The target was the bacterial transcriptional coactivator p15 (PC4) C-terminal domain-containing protein.

Target sequence: MSEVISRVPKNAREVLFLSLSEFKGHRLIDFRVHVPGDKEEEWVPTRKGVSLAVGLYPAFKQALAELEAALLEQGLLDPEDLEATQ

Starting minibinder: SPSYKEILLDILKDFIKRAEGEEREKAKKIYNKVKEVSEDDDKAIKELAERLDDLAEEYGSKLPLEFFILLDFLEAN

This is the structural model for those sequences.
Amino acid sequence: MSEVISRVPKNAREVLFLSLSEFKGHRLIDFRVHVPGDKEEEWVPTRKGVSLAVGLYPAFKQALAELEAALLEQGLLDPEDLEATQ
Amino acid sequence: SPSYKEILLDILKDFIKRAEGEEREKAKKIYNKVKEVSEDDDKAIKELAERLDDLAEEYGSKLPLEFFILLDFLEAN
Repeated sequence: MSEVISRVPKNAREVLFLSLSEFKGHRLIDFRVHVPGDKEEEWVPTRKGVSLAVGLYPAFKQALAELEAALLEQGLLDPEDLEATQ
Repeated sequence: SPSYKEILLDILKDFIKRAEGEEREKAKKIYNKVKEVSEDDDKAIKELAERLDDLAEEYGSKLPLEFFILLDFLEAN
């Protein structure tokens, strides 16, 4: 059982899906490339992805904060690019 | 919770229902081989799951999210 939480366009034919799922009693966060299926608006999962236990989310969040700091320091993103809803 | 073997067998049952012709017959052969593998033999289960992945790719058939999560777990072991 899975629930799609968010979708991030990757390129013209691929979308990164962020999902919550359960597997063998483990609650997981899944990051996975999806491609168009045969039917209109259908997206199908691919082998390009990774799941991580929900309990690892604090460590992942910290890693993303470190990545964000590096992106800003190297001038690859501007601080304004990271404003959510202003 | 179900074993890796039980999960793969359920995925194969659903796959076989939707498959046709030669693909279906090949999927049935994989199913029968999975039934004979020990539930503790993660390497054998992984190899058979990979054969299903290859089969589906050859015929352009779809596999569910649970299948790819199963593969991720089998690769970690």

All structures and effects on binding described here were computed by a prediction model, and none was measured at the bench.

Step 1 made K62H in a binder loop, where Lys62 lay against target Val44 and formed a salt bridge with Glu42. Predicted binding improved, and this design became the parent. His62 kept Val44 but gave up the salt bridge, which suggested that the charge pair was dispensable.

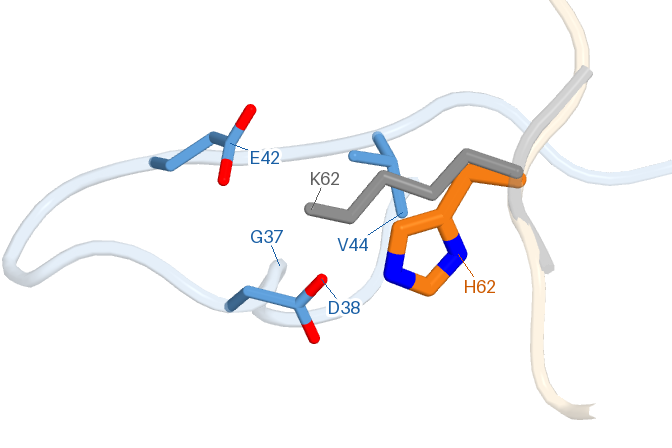
K62H, with the old side chain in gray, the new one in orange, and target Asp38, Glu42 and Val44 in blue. The close-ups each come from a single predicted structure, whose polar contacts are dashed; the text follows the consensus of the predictions, so the two can differ.

Step 2 tried F68P/E75G in binder helix 4. Phe68 rested on target Pro45, Thr46 and Arg47, and Glu75 paired with that arginine. Predicted binding was reduced, and the parent stayed. The binder could not be placed reliably. Proline and glycine both tend to destabilize helices, so either might have contributed.

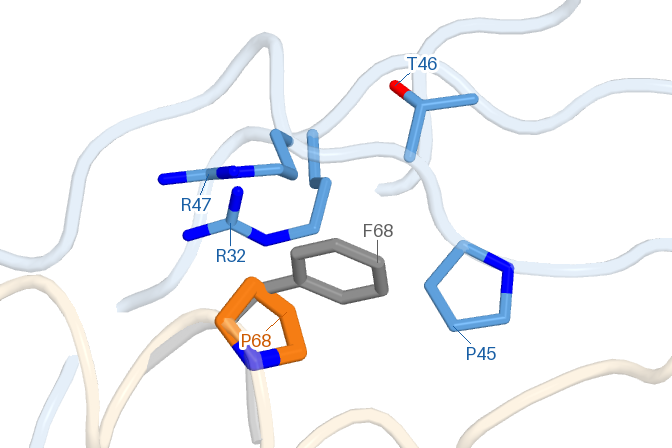
F68P beside target Pro45, Thr46 and Arg47.

Step 3 combined I7R/F73W. Ile7 in helix 1 touched target Phe23 and Lys24, while Phe73 in helix 4 touched target Phe23, His26 and Leu28. The pair was predicted to impair binding severely and was dropped. No dependable pose emerged; the added charge or the larger ring may have disrupted packing around Phe23.

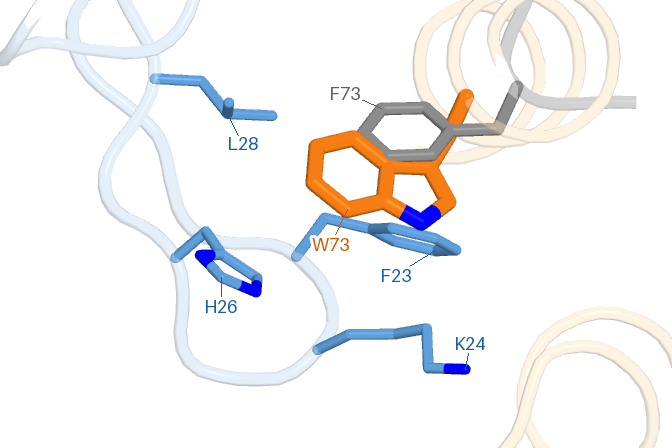
F73W with target Phe23, His26 and Leu28.

Step 4 tested F68E, replacing the ring that lay on target Pro45, Thr46 and Arg47. Predicted binding was far weaker, and the parent was kept. The binding arrangement became uncertain. Despite the nearby arginine, an acid apparently could not substitute for aromatic packing.

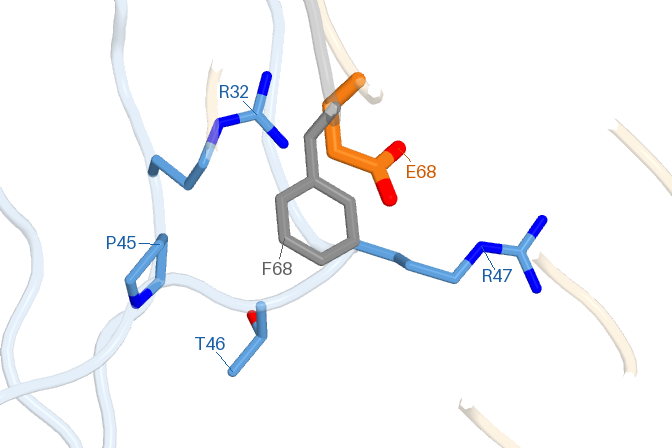
F68E near target Arg32, Pro45, Thr46 and Arg47.

Step 5 introduced H62R/F73Y. His62 contacted target Val44, and Phe73 contacted target Phe23, His26 and Leu28. The changes were predicted to diminish binding and were discarded. Arg62 held Val44 and formed salt bridges with target Asp38 and Glu42, while Tyr73 lost His26. The new charge pairs were evidently not enough, though neither change was isolated.

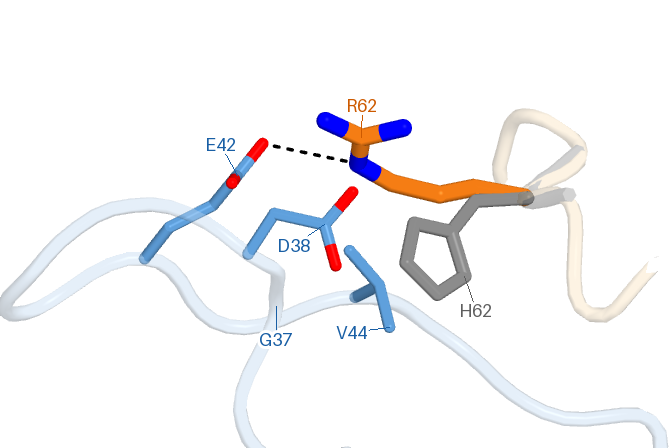
H62R with target Asp38, Glu42 and Val44.

Step 6 made Y4W/L63Y. Tyr4 in helix 1 sat against target Phe23 and Lys24, and loop residue Leu63 grazed target Pro45. Predicted binding was greatly reduced, so neither was retained. With no trustworthy pose, the cause remained open; crowding by tryptophan was one possibility.

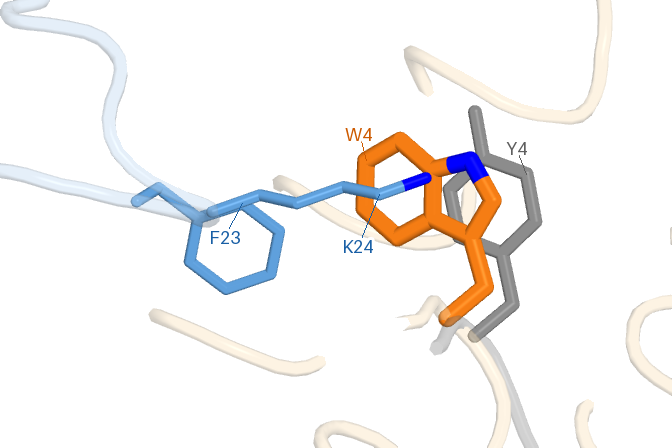
Y4W next to target Phe23 and Lys24.

Step 7 tried L63F, again at the leucine that grazed target Pro45. Predicted binding was stronger, and the change was carried forward. Phe63 made equally little contact, but binder Leu65 now reached target Asp30. The benefit may have been indirect, through a shift in the start of helix 4.

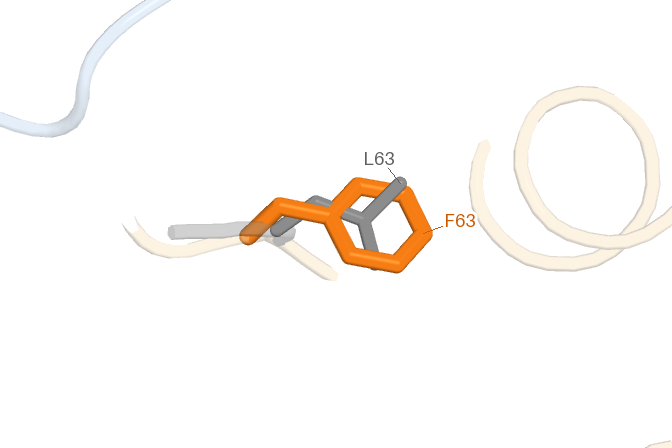
L63F, with no target residue near enough to be drawn.

Step 8 paired S1Q/D53Y. Ser1 at the binder's tip touched target Lys24, and Asp53 in helix 3 formed a salt bridge with target Arg47. The pair was predicted to boost binding and joined the parent. Gln1 kept Lys24 and added a hydrogen bond to the backbone of target Gly25. Tyr53 lay against Arg47, as aromatic rings often do with arginine. Either could have supplied the gain.

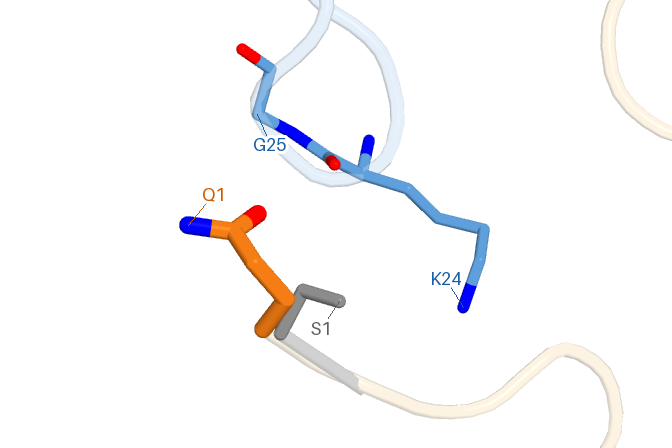
S1Q with target Lys24 and Gly25.

Step 9 tested Q1N/L71F. Gln1 engaged target Lys24 and Gly25, and Leu71 in helix 4 leaned on target Arg47. Predicted binding was weaker, and the parent stood. Asn1 hydrogen-bonded to the backbones of both Lys24 and Gly25, and Phe71 still met Arg47, so the contacts did not explain the loss.

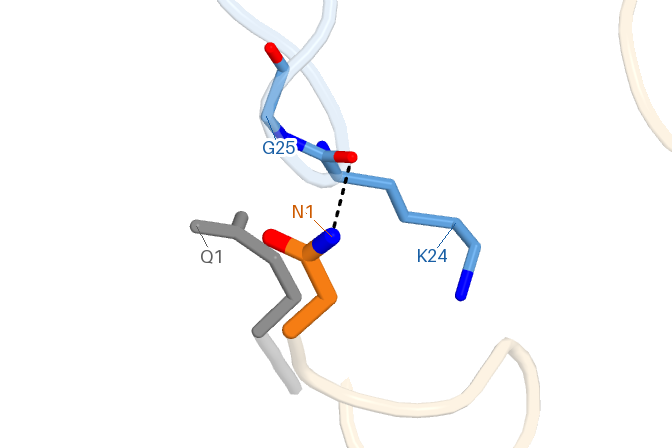
Q1N beside target Lys24 and Gly25.

Step 10 made F73L, exchanging the ring that touched target Phe23, His26 and Leu28. It was predicted to impair binding and was set aside. Leu73 reached only Phe23. Binder Pro2 also lost its backbone hydrogen bond to target Lys24, and binder Leu65 left target Asp30. Leucine was probably too small to span this patch.

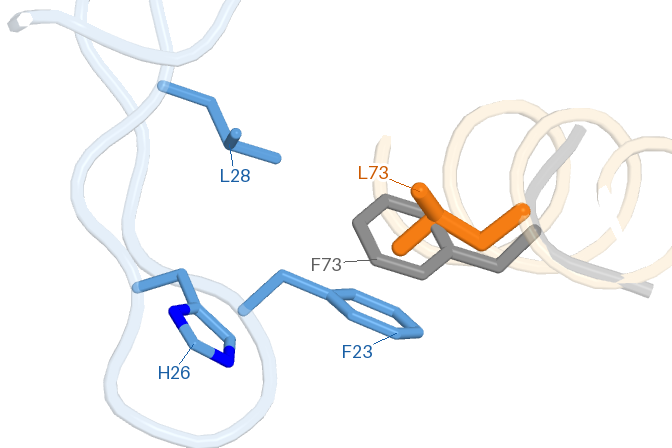
F73L against target Phe23, His26 and Leu28.

Step 11 tried L65Q in helix 4, where Leu65 rested on target Asp30 and Arg32. Predicted binding was essentially unchanged, and leucine stayed. Gln65 kept Asp30, traded Arg32 for target Pro45 and hydrogen-bonded to target Ser19. The gains and losses may have balanced on this fairly polar surface.

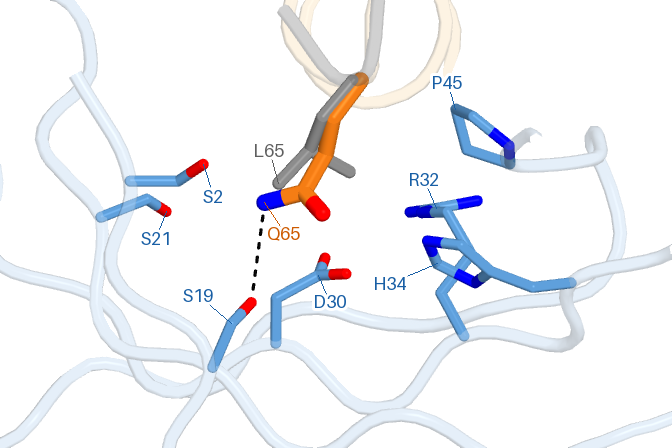
L65Q among target Ser19, Asp30, Arg32 and Pro45.

Step 12 combined I7E/F73M. Both old residues touched target Phe23, with Ile7 also on target Lys24 and Phe73 on target His26 and Leu28. Predicted binding was much weaker, and the pair was dropped. Glu7 kept its neighbours, but Met73 lost His26. Binder Phe68 gained target Arg32, whereas binder Pro2, Glu66 and Glu75 lost their links to target Lys24, Phe23 and Arg47, respectively. A charge beside Phe23, the missing ring, or both may have unsettled the wider interface.

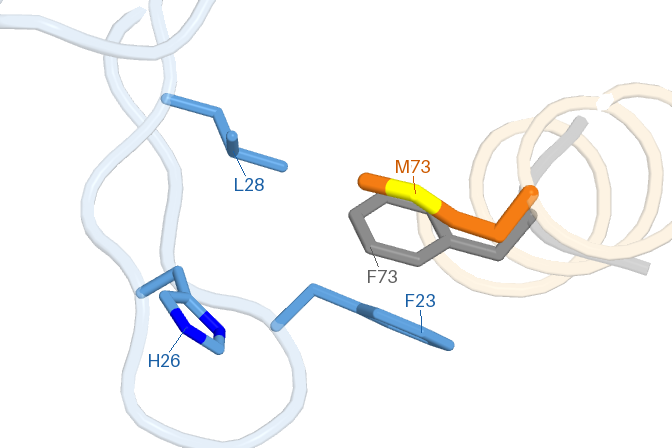
F73M with target Phe23, His26 and Leu28.

Step 13 tested Q1F at the glutamine that touched target Lys24 and bonded to the Gly25 backbone. Predicted binding was about the same, so Gln1 remained. Phe1 lay against both residues, and this packing perhaps offset the lost hydrogen bond.

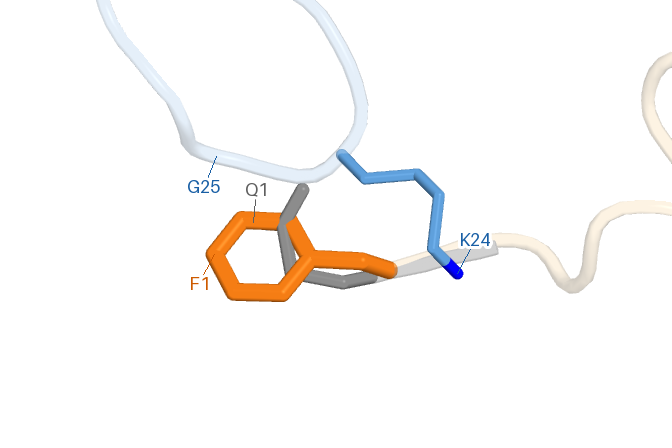
Q1F near target Lys24 and Gly25.

Step 14 introduced K33A/D72E. Lys33 in helix 2 had no consistent target contact, and Asp72 in helix 4 formed a salt bridge with target Arg32. Predicted binding improved, giving a new parent. Glu72 kept the bridge, touched target Val50 and hydrogen-bonded to the backbone of target Ser51, although it approached the like charge of target Asp30. Ala33 stayed out of contact. Glutamate's longer reach was a plausible explanation, but the changes were not tested separately.

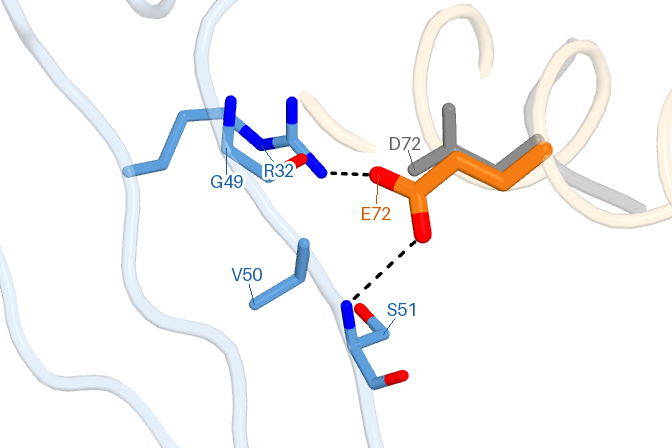
D72E with target Arg32, Val50 and Ser51.

Step 15 made E72Y, replacing the acid that engaged target Arg32, Val50 and Ser51. The change was predicted to diminish binding and was not kept. Tyr72 touched Ser51 and still bonded to its backbone, but the salt bridge disappeared, as did binder Leu65's contact with target Asp30. The hydrogen bond alone seemed insufficient.

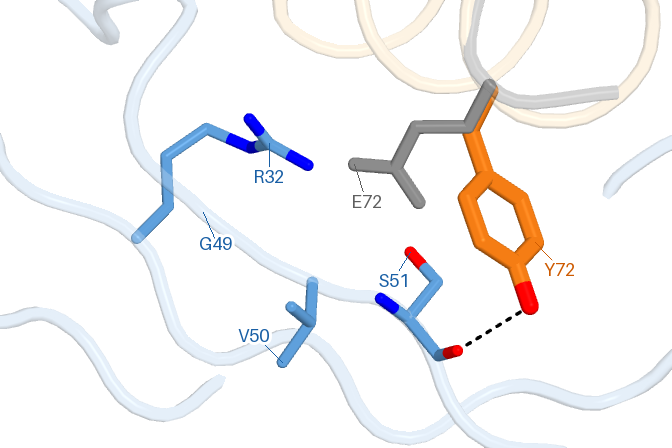
E72Y beside target Arg32, Val50 and Ser51.

Step 16 tried E75P near the end of helix 4, where Glu75 by now only brushed target Arg47. Predicted binding was effectively unchanged, and the parent was retained. Pro75 had no lasting target contact. Proline was probably tolerated because little helix or interface depended on this position.

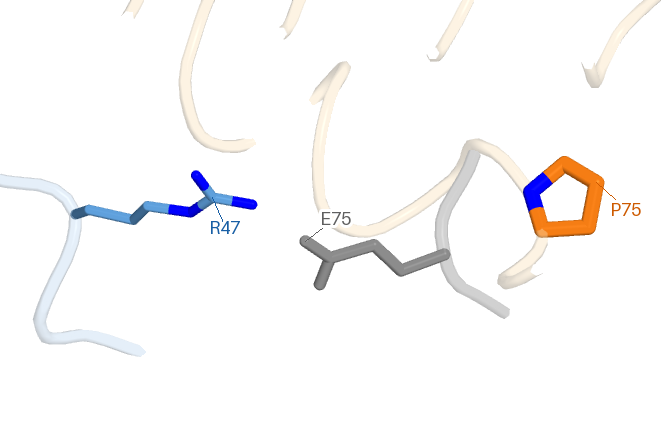
E75P with target Arg47.

Step 17 tested E72K, reversing the charge that paired with target Arg32 and sat near Asp30, Val50 and Ser51. Predicted binding was reduced, and Glu72 stayed. Lys72 found no stable partner, not even Asp30, possibly because Arg32 repelled it.

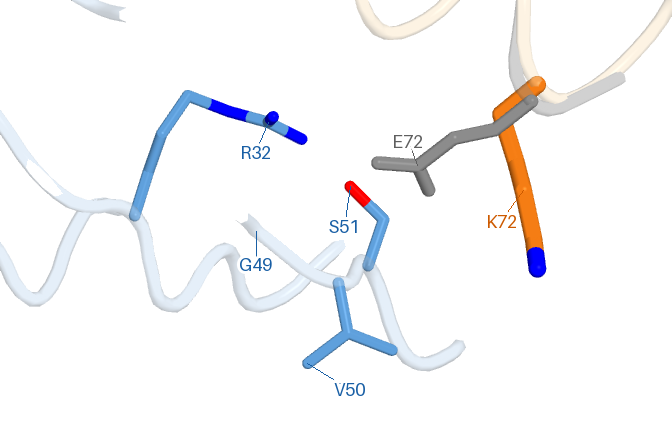
E72K near target Arg32, Val50 and Ser51.

Step 18 made E72F at the same glutamate, with its contacts to target Arg32, Val50 and Ser51. Predicted binding was weaker, leaving the parent in place. Phe72 touched only Ser51. Like tyrosine and lysine, it could not form the salt bridge to Arg32, the likely shared shortcoming.

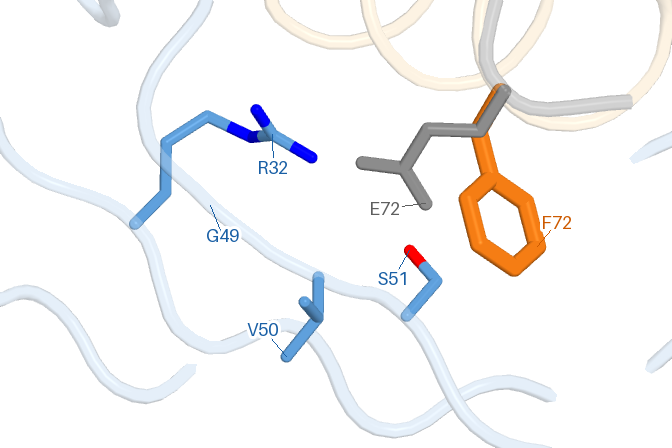
E72F with target Arg32, Val50 and Ser51.

Step 19 applied H62K/F63L, restoring the starting loop residues. In the parent, His62 touched target Val44 and now hydrogen-bonded to target Asp38, while Phe63 skimmed target Pro45. The reversal was predicted to impair binding and was discarded. Lys62 kept Val44 and exchanged Asp38 for a salt bridge with target Glu42. Leu63 still skimmed Pro45, but binder Leu65 lost target Asp30, consistent with an indirect role for Phe63.

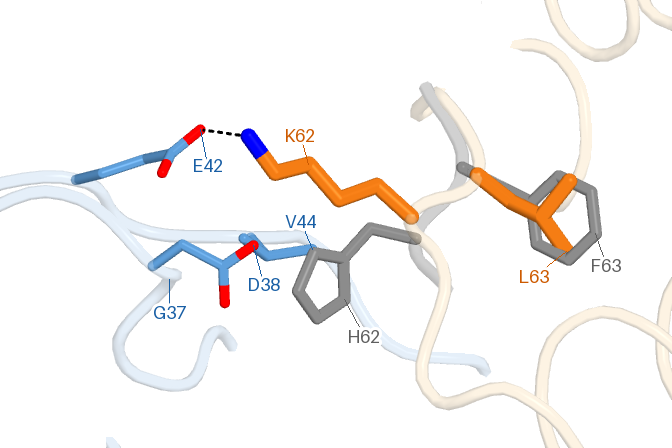
H62K/F63L with target Asp38, Glu42 and Val44.

The best design was the parent from step 14, carrying S1Q/K33A/D53Y/K62H/L63F/D72E. Its predicted binding was far stronger than that of the start, and its interface was modelled with confidence.

Final sequence: QPSYKEILLDILKDFIKRAEGEEREKAKKIYNAVKEVSEDDDKAIKELAERLYDLAEEYGSHFPLEFFILLEFLEAN

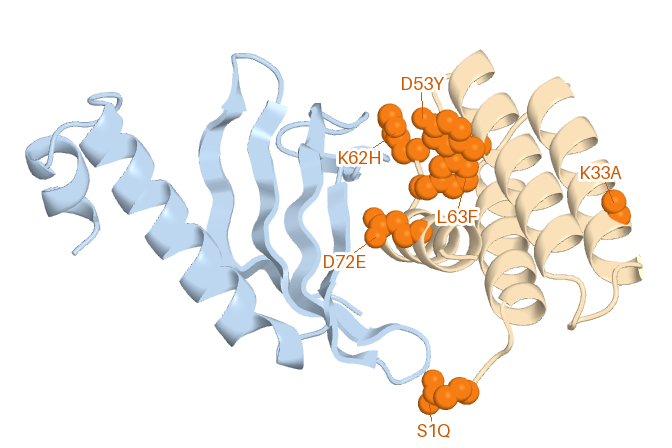
The whole final complex, with the target in pale blue, the binder in pale orange and side chains that differ from the start as orange spheres.

Overall, the predictions favored a largely hydrophobic cluster around target Phe23 and Leu28, supplied by binder Tyr4, Ile7, Ile69, Leu70 and Phe73. Phenylalanine suited position 73, where it also reached target His26. They also favored binder Phe68 across target Pro45, Thr46 and Arg47, with binder Tyr53 and Leu71 against that arginine and binder Glu50 pairing with it. At binder position 72 they preferred an acid, with glutamate long enough to link target Arg32 and the Ser51 backbone. In the binder loop, His62 and Phe63 did better than lysine and leucine, while positions 1, 65 and 75 each tolerated a quite different side chain.

The changes to avoid, by these predictions, were shrinking binder Phe73, making position 68 acidic, and putting an aromatic or positive residue at 72. Charges at position 7 and tryptophan at 4 or 73 also looked risky, though they were tried only alongside other changes. Extra salt bridges or hydrogen bonds did not by themselves signal stronger predicted binding.